Shaping a minibinder against a DOMON-like domain

The binder covers a surface made mostly of loop: a run rich in small and nonpolar side chains that follows a short piece of helix, with strands and further loops alongside. This surface belongs to a DOMON-like domain-containing protein from Pseudomonadota.

Target sequence: MRLALKPHPDTPGAAISAIAVEIARPRPRALALRYLAHGAIAELLVPAPASPARTDELWKHTCFEAFVRAPGAASYCELNFSPSSQWAAYRFDDYRAGMRNADDIAAPRIEVHASDDRYELHAFIELPLDAPYQLALSAVIEDARGKSYWALAHAPGKPDFHHSTSFAYELSP

Starting minibinder, 70 residues: MKLPSLEDFEKFLDYFKKLPEGEPISYKKIREKLPGLKKISFNFILKIYRKARGDYKEALKIFIELLKKK

In silico complex, binder last:
Amino acid sequence: MRLALKPHPDTPGAAISAIAVEIARPRPRALALRYLAHGAIAELLVPAPASPARTDELWKHTCFEAFVRAPGAASYCELNFSPSSQWAAYRFDDYRAGMRNADDIAAPRIEVHASDDRYELHAFIELPLDAPYQLALSAVIEDARGKSYWALAHAPGKPDFHHSTSFAYELSP
Amino acid sequence: MKLPSLEDFEKFLDYFKKLPEGEPISYKKIREKLPGLKKISFNFILKIYRKARGDYKEALKIFIELLKKK
């Protein structure tokens, strides 16, 4: 399944003109996400390569994100995927509440591919259960003009990837 | 797939070794600093670096083995 991420109206894109995300569930507890950014990739600012490790505040620079929740649940998990191979996983009890490391999430595998007009990040995630989920998918894109915020769906007001209306994709088992 | 020279591969690894981890960079800047990499796939080089888990010596070993495979 391939969906478009929309730039937030307050932060129109500059170097990047379009972002798509491909979503697959190749096995009951496997989620594969492929973010595809199109534009002037040479102008994109990306974090330099690092050893894979859990790292906070990855959203301060170019970063791809997935939020995962069970249908009807208030709680959710936030996953951050850096082009550096650094990552984060947080669990929330409710909208931006009860934040803590999600210690039950295995480190996602991250692969990056770039050309002159296309930047790809592939994330491979192990899901906790063989169950349906709802996804919010987003990206923070940095270039010389600053940051733009891209999502499947945006809440009213300032960029807010955690808002319940952002969980716009139903992931079937 | 076109491989870089060993010299250019070493320059690329040395450049990234000296950067702070997670430092935001652009490919425009990299190509300006390392012009021998203009036509080389950074994806291939970065894949080797990640396979070596950021170990400069291991990345170089893996690359040398690829050069021998011809």

All structures and binding effects described here come from computation, and none has been measured.

Target residues are always labelled as such; all others are the binder's. At the start, the loop carrying E23 and I25 forms backbone hydrogen bonds with target A48 and V46. Helix 2 meets target A42 and E43, while helix 3 lies against target P49 and A114. Each candidate makes one or more replacements in the template, meaning the best design so far.

1. True or false: R53->K makes the design a weaker binder. False; its predicted binding barely shifts. In the loop after helix 3, arginine and lysine both carry positive charge and only graze target S51. Elsewhere, N43 gains a contact with target V112 and Y49 loses one with target P49. The template keeps R53.

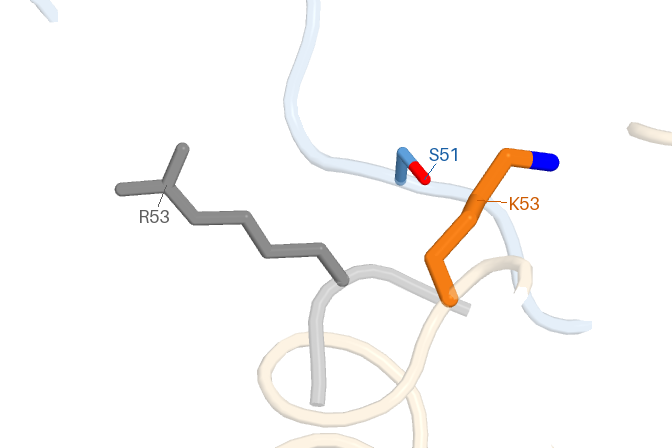
R53->K near target S51, with the old binder laid onto the new pose; in close-ups the old side chain is gray, the new one orange and target residues blue. These views use one predicted model apiece and draw its polar contacts as dashes; a bond that most other predictions lack is treated as absent in the text.

2. Does F16->H render the binder less effective? Yes, it is predicted to be less effective. F16, in helix 1, rests against target A48 and P49, whereas the candidate cannot be placed reliably on the target. Histidine is probably too polar for this nonpolar spot, and F16 stays.

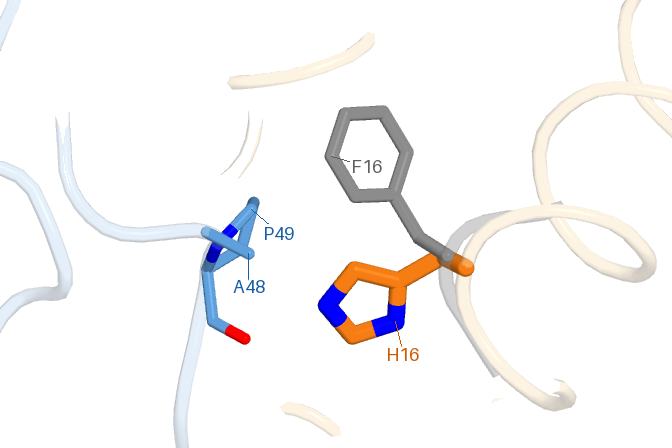
F16->H beside target A48 and P49, overlaid on the template's pose.

3. If the E23->A candidate were made, would it lose grip on the target? No, its modelled grip stays about the same. This loop residue hydrogen-bonds to target A48 through its backbone, which alanine does too, so the glutamate side chain appears dispensable. Y27 loses contact with target Y119, and the template is unchanged.

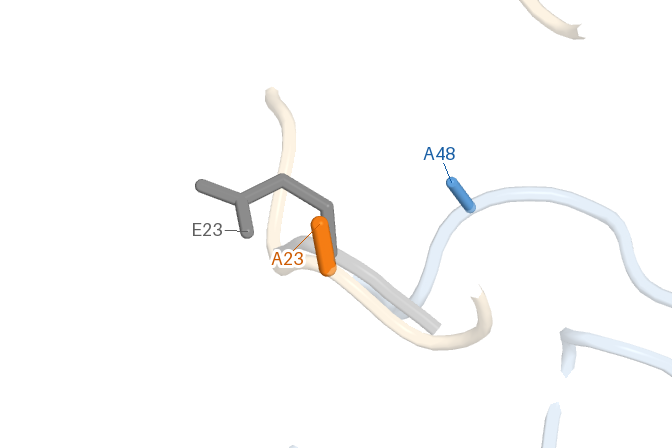
E23->A next to target A48.

4. Categorise E23->A/S26->N/K47->H: affinity-enhancing, affinity-reducing or affinity-neutral? Affinity-reducing, by prediction, and it is set aside. In the template, loop residue S26 brushes target A42, L44 and L45, and K47 in helix 3 has no steady partner. The candidate has no dependable bound model. Since E23->A alone is neutral, suspicion falls on the other replacements or on the combination.

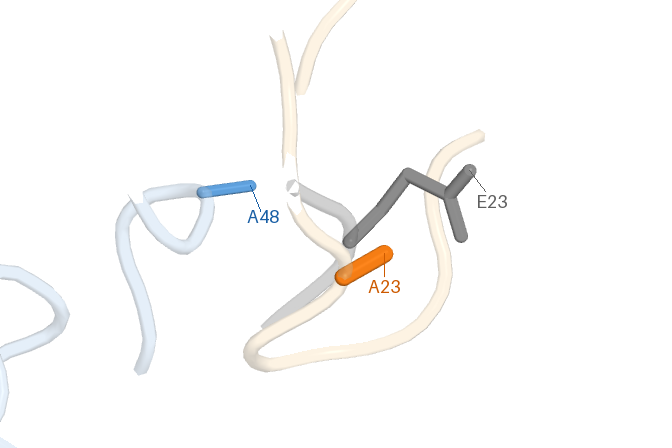
The E23->A replacement of this candidate, with target A48.

5. Will the target be bound less tightly after F16->Y? No, about equally tightly in the prediction. Tyrosine lies against target A48 and P49 just as phenylalanine does, suggesting that the shared ring serves this spot and the hydroxyl adds little. The template retains F16.

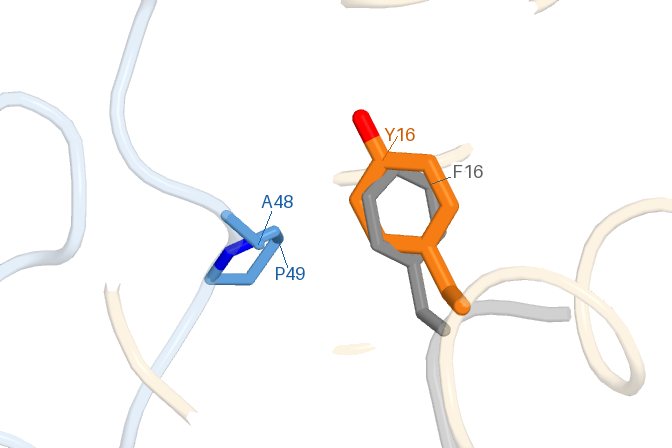
F16->Y alongside target A48 and P49.

6. True or false: N43->I makes the design a weaker binder. True, it is predicted to become weaker. N43, in helix 3, sits against target H113 and A114 and hydrogen-bonds to the latter's backbone. An isoleucine side chain cannot make that bond, which may be why no convincing complex emerges. N43 stays.

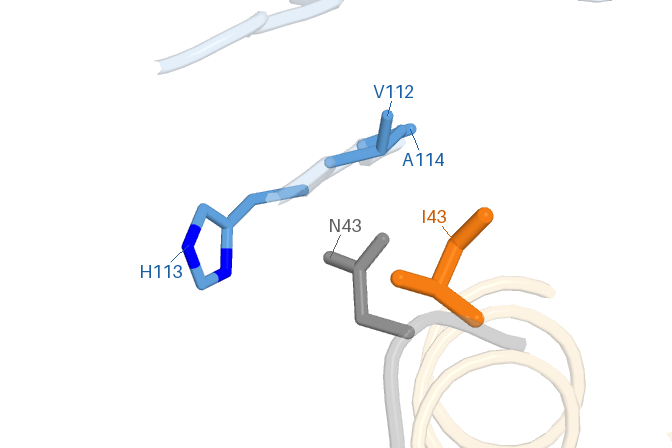
N43->I with target V112, H113 and A114.

7. Does F16->M/I25->L/R31->E render the binder less effective? No, it is computed to be about equally effective. M16 only skims target A48 and P49, and reversing the charge at 31, in helix 2, removes a salt bridge to target D116. L25 preserves the backbone bond to target V46. New packing on target L45, P49 and P52 may offset the losses, which also include contacts from E23 and Y27. Nothing is carried forward.

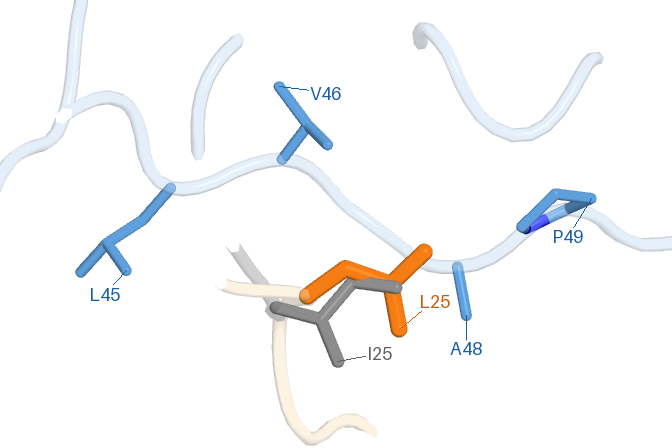
I25->L among target L45, V46, A48 and P49.

8. If the I40->E candidate were made, would it lose grip on the target? No, its predicted grip would tighten greatly, and it becomes the template. Neither side chain at this helix 3 position steadily touches the target, so direct contacts do not explain the gain. The effect may be a small reseating: P24 and S26 now meet target L45, and Y27 gains a backbone bond to target A42. Meanwhile Y27 leaves target I41 and A114, and F16 leaves target P49.

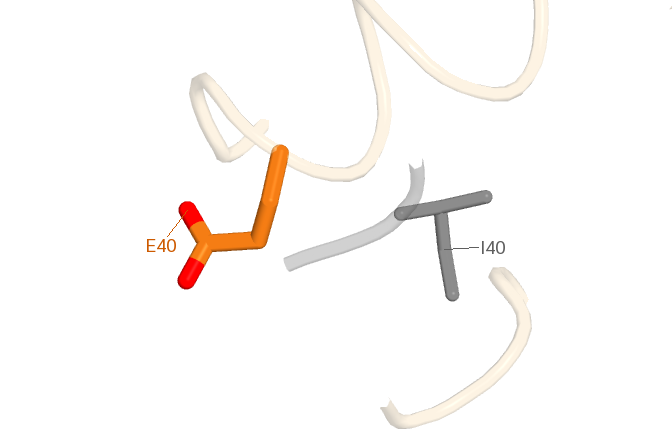
I40->E, with no target residue near enough to draw.

9. Is G22->Q/I25->L/K39->R affinity-enhancing, affinity-reducing or affinity-neutral? It is predicted to be affinity-reducing and is not kept. Loop residue G22 grazes target H61, whereas Q22 hydrogen-bonds to target Q86. In helix 3, R39 adds a salt bridge to target D116, which K39 already touches, and a bond to the backbone of target S115. L25 keeps its backbone bond to target V46 but stops packing against it. These mostly added contacts do not readily explain the decline.

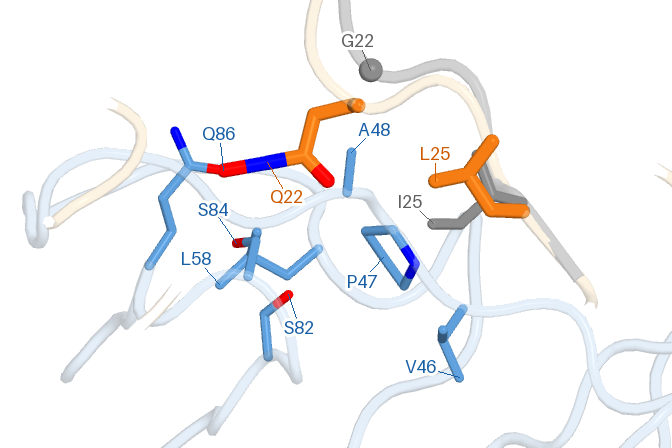
I25->L and G22->Q, with target residues including V46, A48 and Q86.

10. Will the target be bound less tightly after F16->L/Y27->F/Y49->M? No, more tightly according to the model, and all three replacements enter the template. L16 eases away from target A48, F27 in helix 2 keeps its backbone bond and packing with target A42, and M49 in helix 3 takes over the contact with target P49. In the loop, G22 gains a hydrogen bond to target H61 and P24 reaches target V46. Better loop seating may be the reason, but no single replacement can be credited.

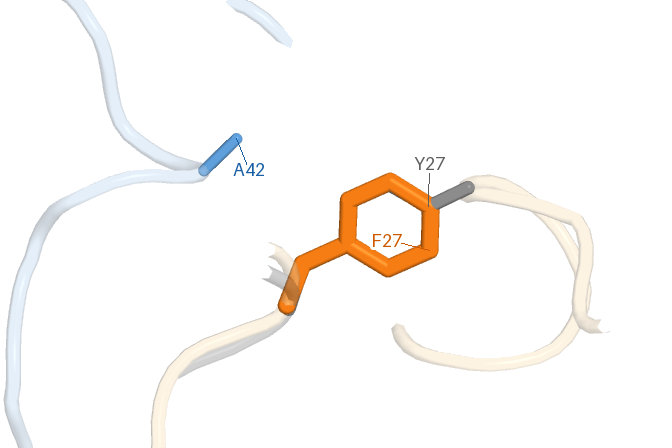
Y27->F beside target A42.

11. True or false: E32->K/L46->K/R50->E makes the design a weaker binder. True, it becomes far weaker in the prediction and is dropped. Position 32 in helix 2 has no steady contact either way. L46 and R50 in helix 3 both rest on target P49, but their replacements leave it and hydrogen-bond to target S85. The binder shifts, losing backbone bonds from F27 to target A42 and from R53 to target S51. The new polar contacts seem a poor exchange.

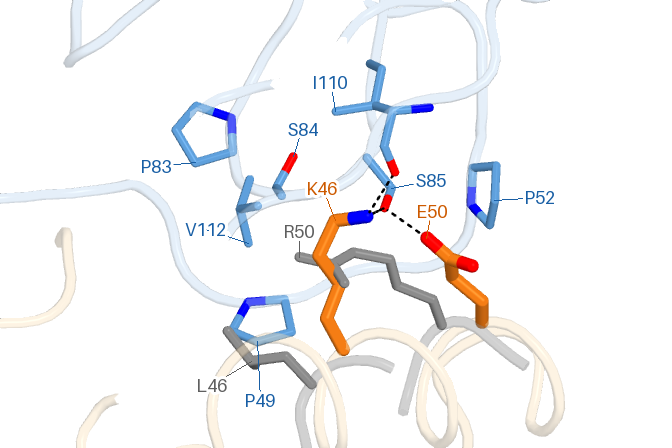
L46->K and R50->E near target P49, S85 and V112, with the old binder laid onto the new pose.

12. Does L46->K alone render the binder less effective? Yes, far less effective by computation, with no reliable bound arrangement. Leucine offers a nonpolar surface to the ring of target P49, where a charged lysine is probably costly to bury. This replacement could by itself account for the previous result. L46 stays.

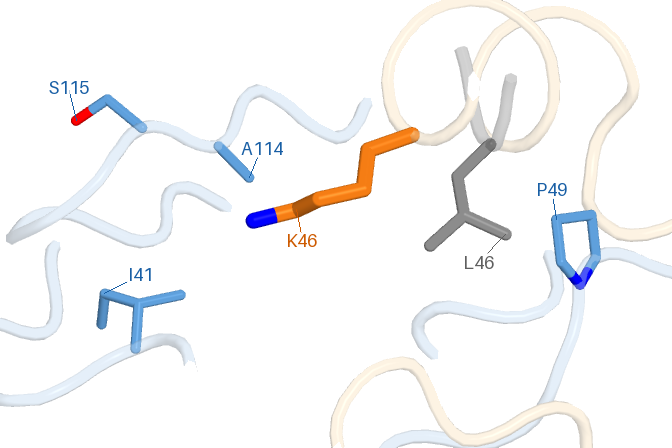
L46->K with target I41, P49, A114 and S115, overlaid on the template's pose.

13. If the E23->A/L46->K/R53->G candidate were made, would it lose grip? Yes, its expected grip would loosen greatly, so the template stands. By now E23 has no steady contact, while R53 bonds to the backbone of target S51 and leans on target P52. The candidate finds no trustworthy placement. Because L46->K is so damaging alone, little can be learned about G53.

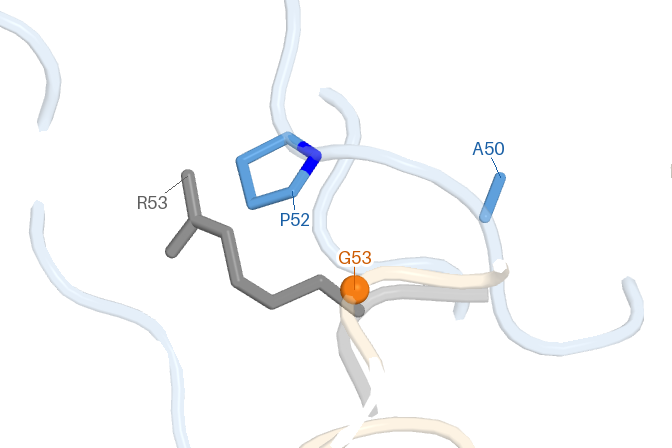
R53->G near target A50 and P52, overlaid on the template's pose.

14. Categorise E21->P: affinity-enhancing, affinity-reducing or affinity-neutral? Affinity-neutral, as modelled. Neither residue holds a lasting contact with the target, and this loop position apparently tolerates both the lost charge and a stiffer backbone. The template keeps E21.

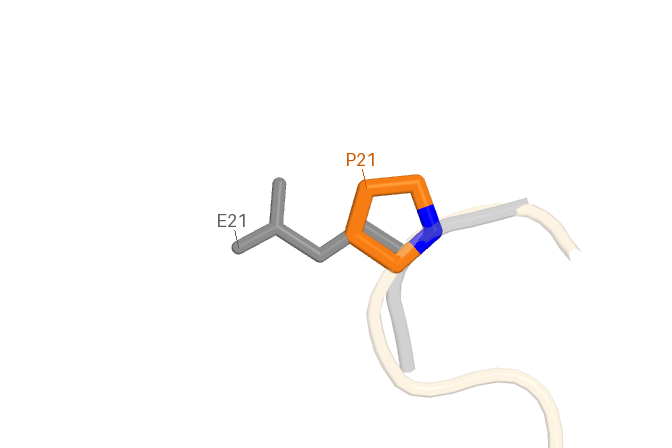
E21->P, with no target residue within drawing range.

15. Will the target be bound less tightly after E10->K/K39->V/F63->Y? Yes, much less tightly in the prediction, and the candidate is discarded. K39 lies against target D116, whereas V39 meets target A114 and S115. The binder moves, and F27 loses its backbone bond to target A42. Positions 10 and 63, in helices 1 and 4, make no steady target contact but could act through the fold, so the blame cannot be assigned.

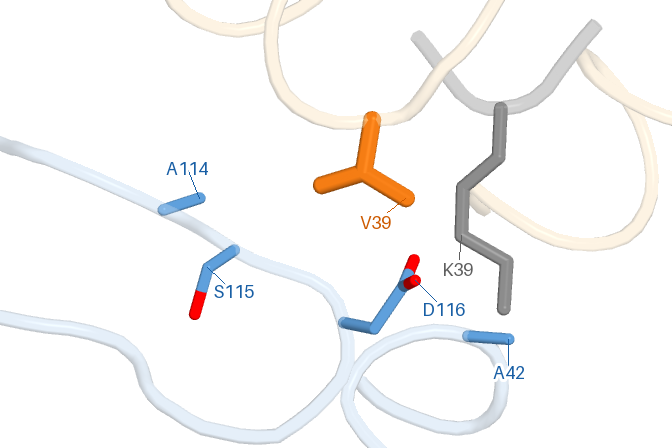
K39->V with target A42, A114, S115 and D116.

16. True or false: N43->L/R50->M/R53->N makes the design a weaker binder. True, it is predicted to be far weaker and is not adopted. L43 presses on target A114 and S115, which N43 now only brushes, and M50 and N53 keep their predecessors' contacts. Packing therefore explains little. Charge may matter more: two positive arginines disappear, and E40 comes close to the likewise negative target D116.

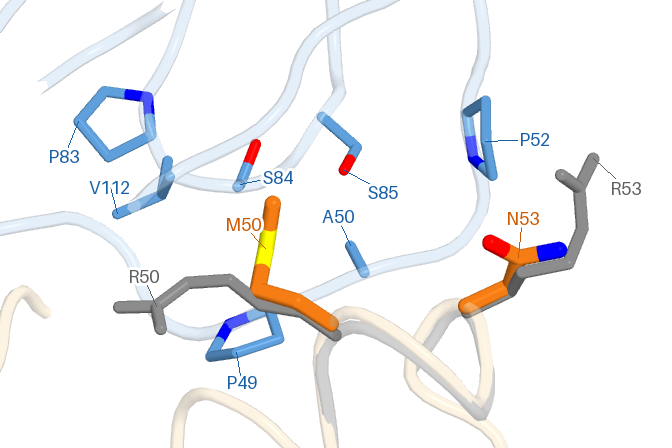
R50->M and R53->N, with target residues including P49, P52 and V112.

17. Does P24->L/S26->G/G54->E render the binder less effective? Yes, it is modelled as far less effective, and the template stands. All three are loop positions. L24 retains contact with target L45, V46 and H61, but G26 scarcely reaches target L45, and E54 loses glycine's light touch on target P49 to S51. The binder shifts, gaining some bonds but losing those from G22 to target H61 and from F27 to target A42. Removing a proline and adding a glycine may leave the loop too flexible.

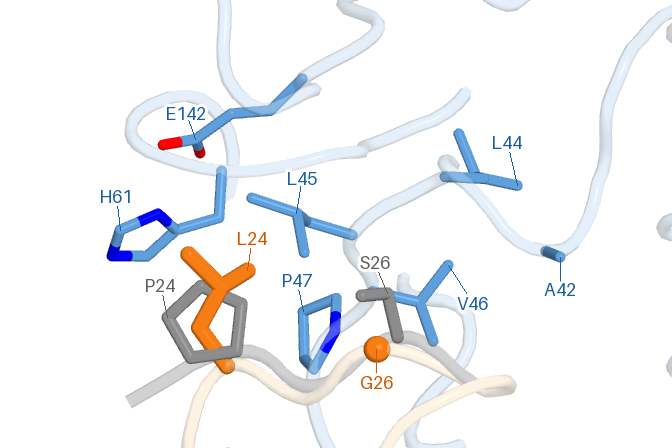
P24->L and S26->G, with target residues including A42, L45, V46 and H61.

18. If the L16->P/G22->D/I25->T candidate were made, would it lose grip? Yes, its predicted grip would loosen sharply, and it is not kept. No credible complex is found. In the template, L16 grazes target A48, G22 bonds to target H61, and I25 bonds to target V46 while resting on target A48. Proline may disrupt helix 1, aspartate may restrict the loop, and threonine offers less nonpolar surface, but these effects cannot be separated.

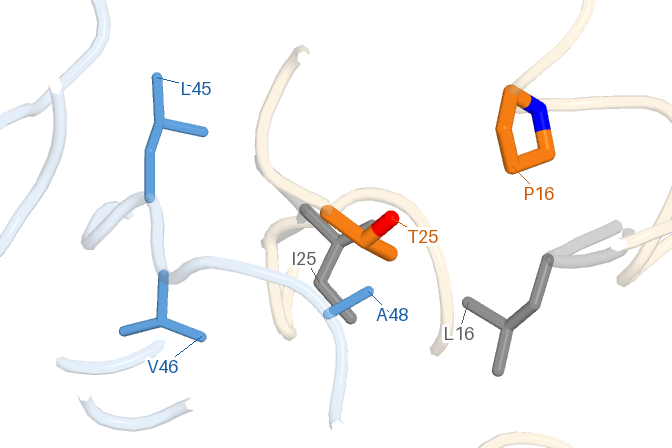
I25->T and L16->P near target L45, V46 and A48.

The best design overall is candidate 10, which carries F16->L/Y27->F/I40->E/Y49->M relative to the start. It is predicted to bind far better than the starting design, and its interface is modelled with confidence.

Final sequence: MKLPSLEDFEKFLDYLKKLPEGEPISFKKIREKLPGLKKESFNFILKIMRKARGDYKEALKIFIELLKKK

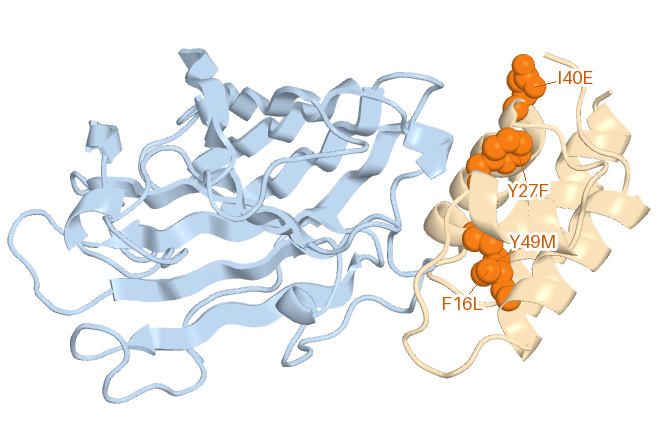
The whole final complex, with the target pale blue, the binder pale orange and side chains that differ from the start as orange spheres.

The predictions favor a binder that follows the target's A42 to P52 stretch with backbone hydrogen bonds: I25 to target V46, F27 and K28 to target A42, and R53 to target S51. The G22 backbone adds a bond to target H61, while P24 and S26 sit against target L45. Target P49 is best covered by nonpolar L46, accompanied by M49 and R50, and K39 lies against target D116.

They also favor glutamate at 40, the only single replacement to give a large predicted gain, although it has no steady target contact. Positions 16, 25, 27 and 49 suit largely nonpolar side chains, and asparagine is the safer choice at 43.

The clearest things to avoid are lysine at 46, histidine at 16 and isoleucine at 43. Evidence from combined replacements also argues against disturbing G22, P24, S26, K39 or R50. Extra contacts alone do not ensure better predicted binding, and every candidate that shifts the binder and breaks the F27 backbone bond to target A42 fares far worse.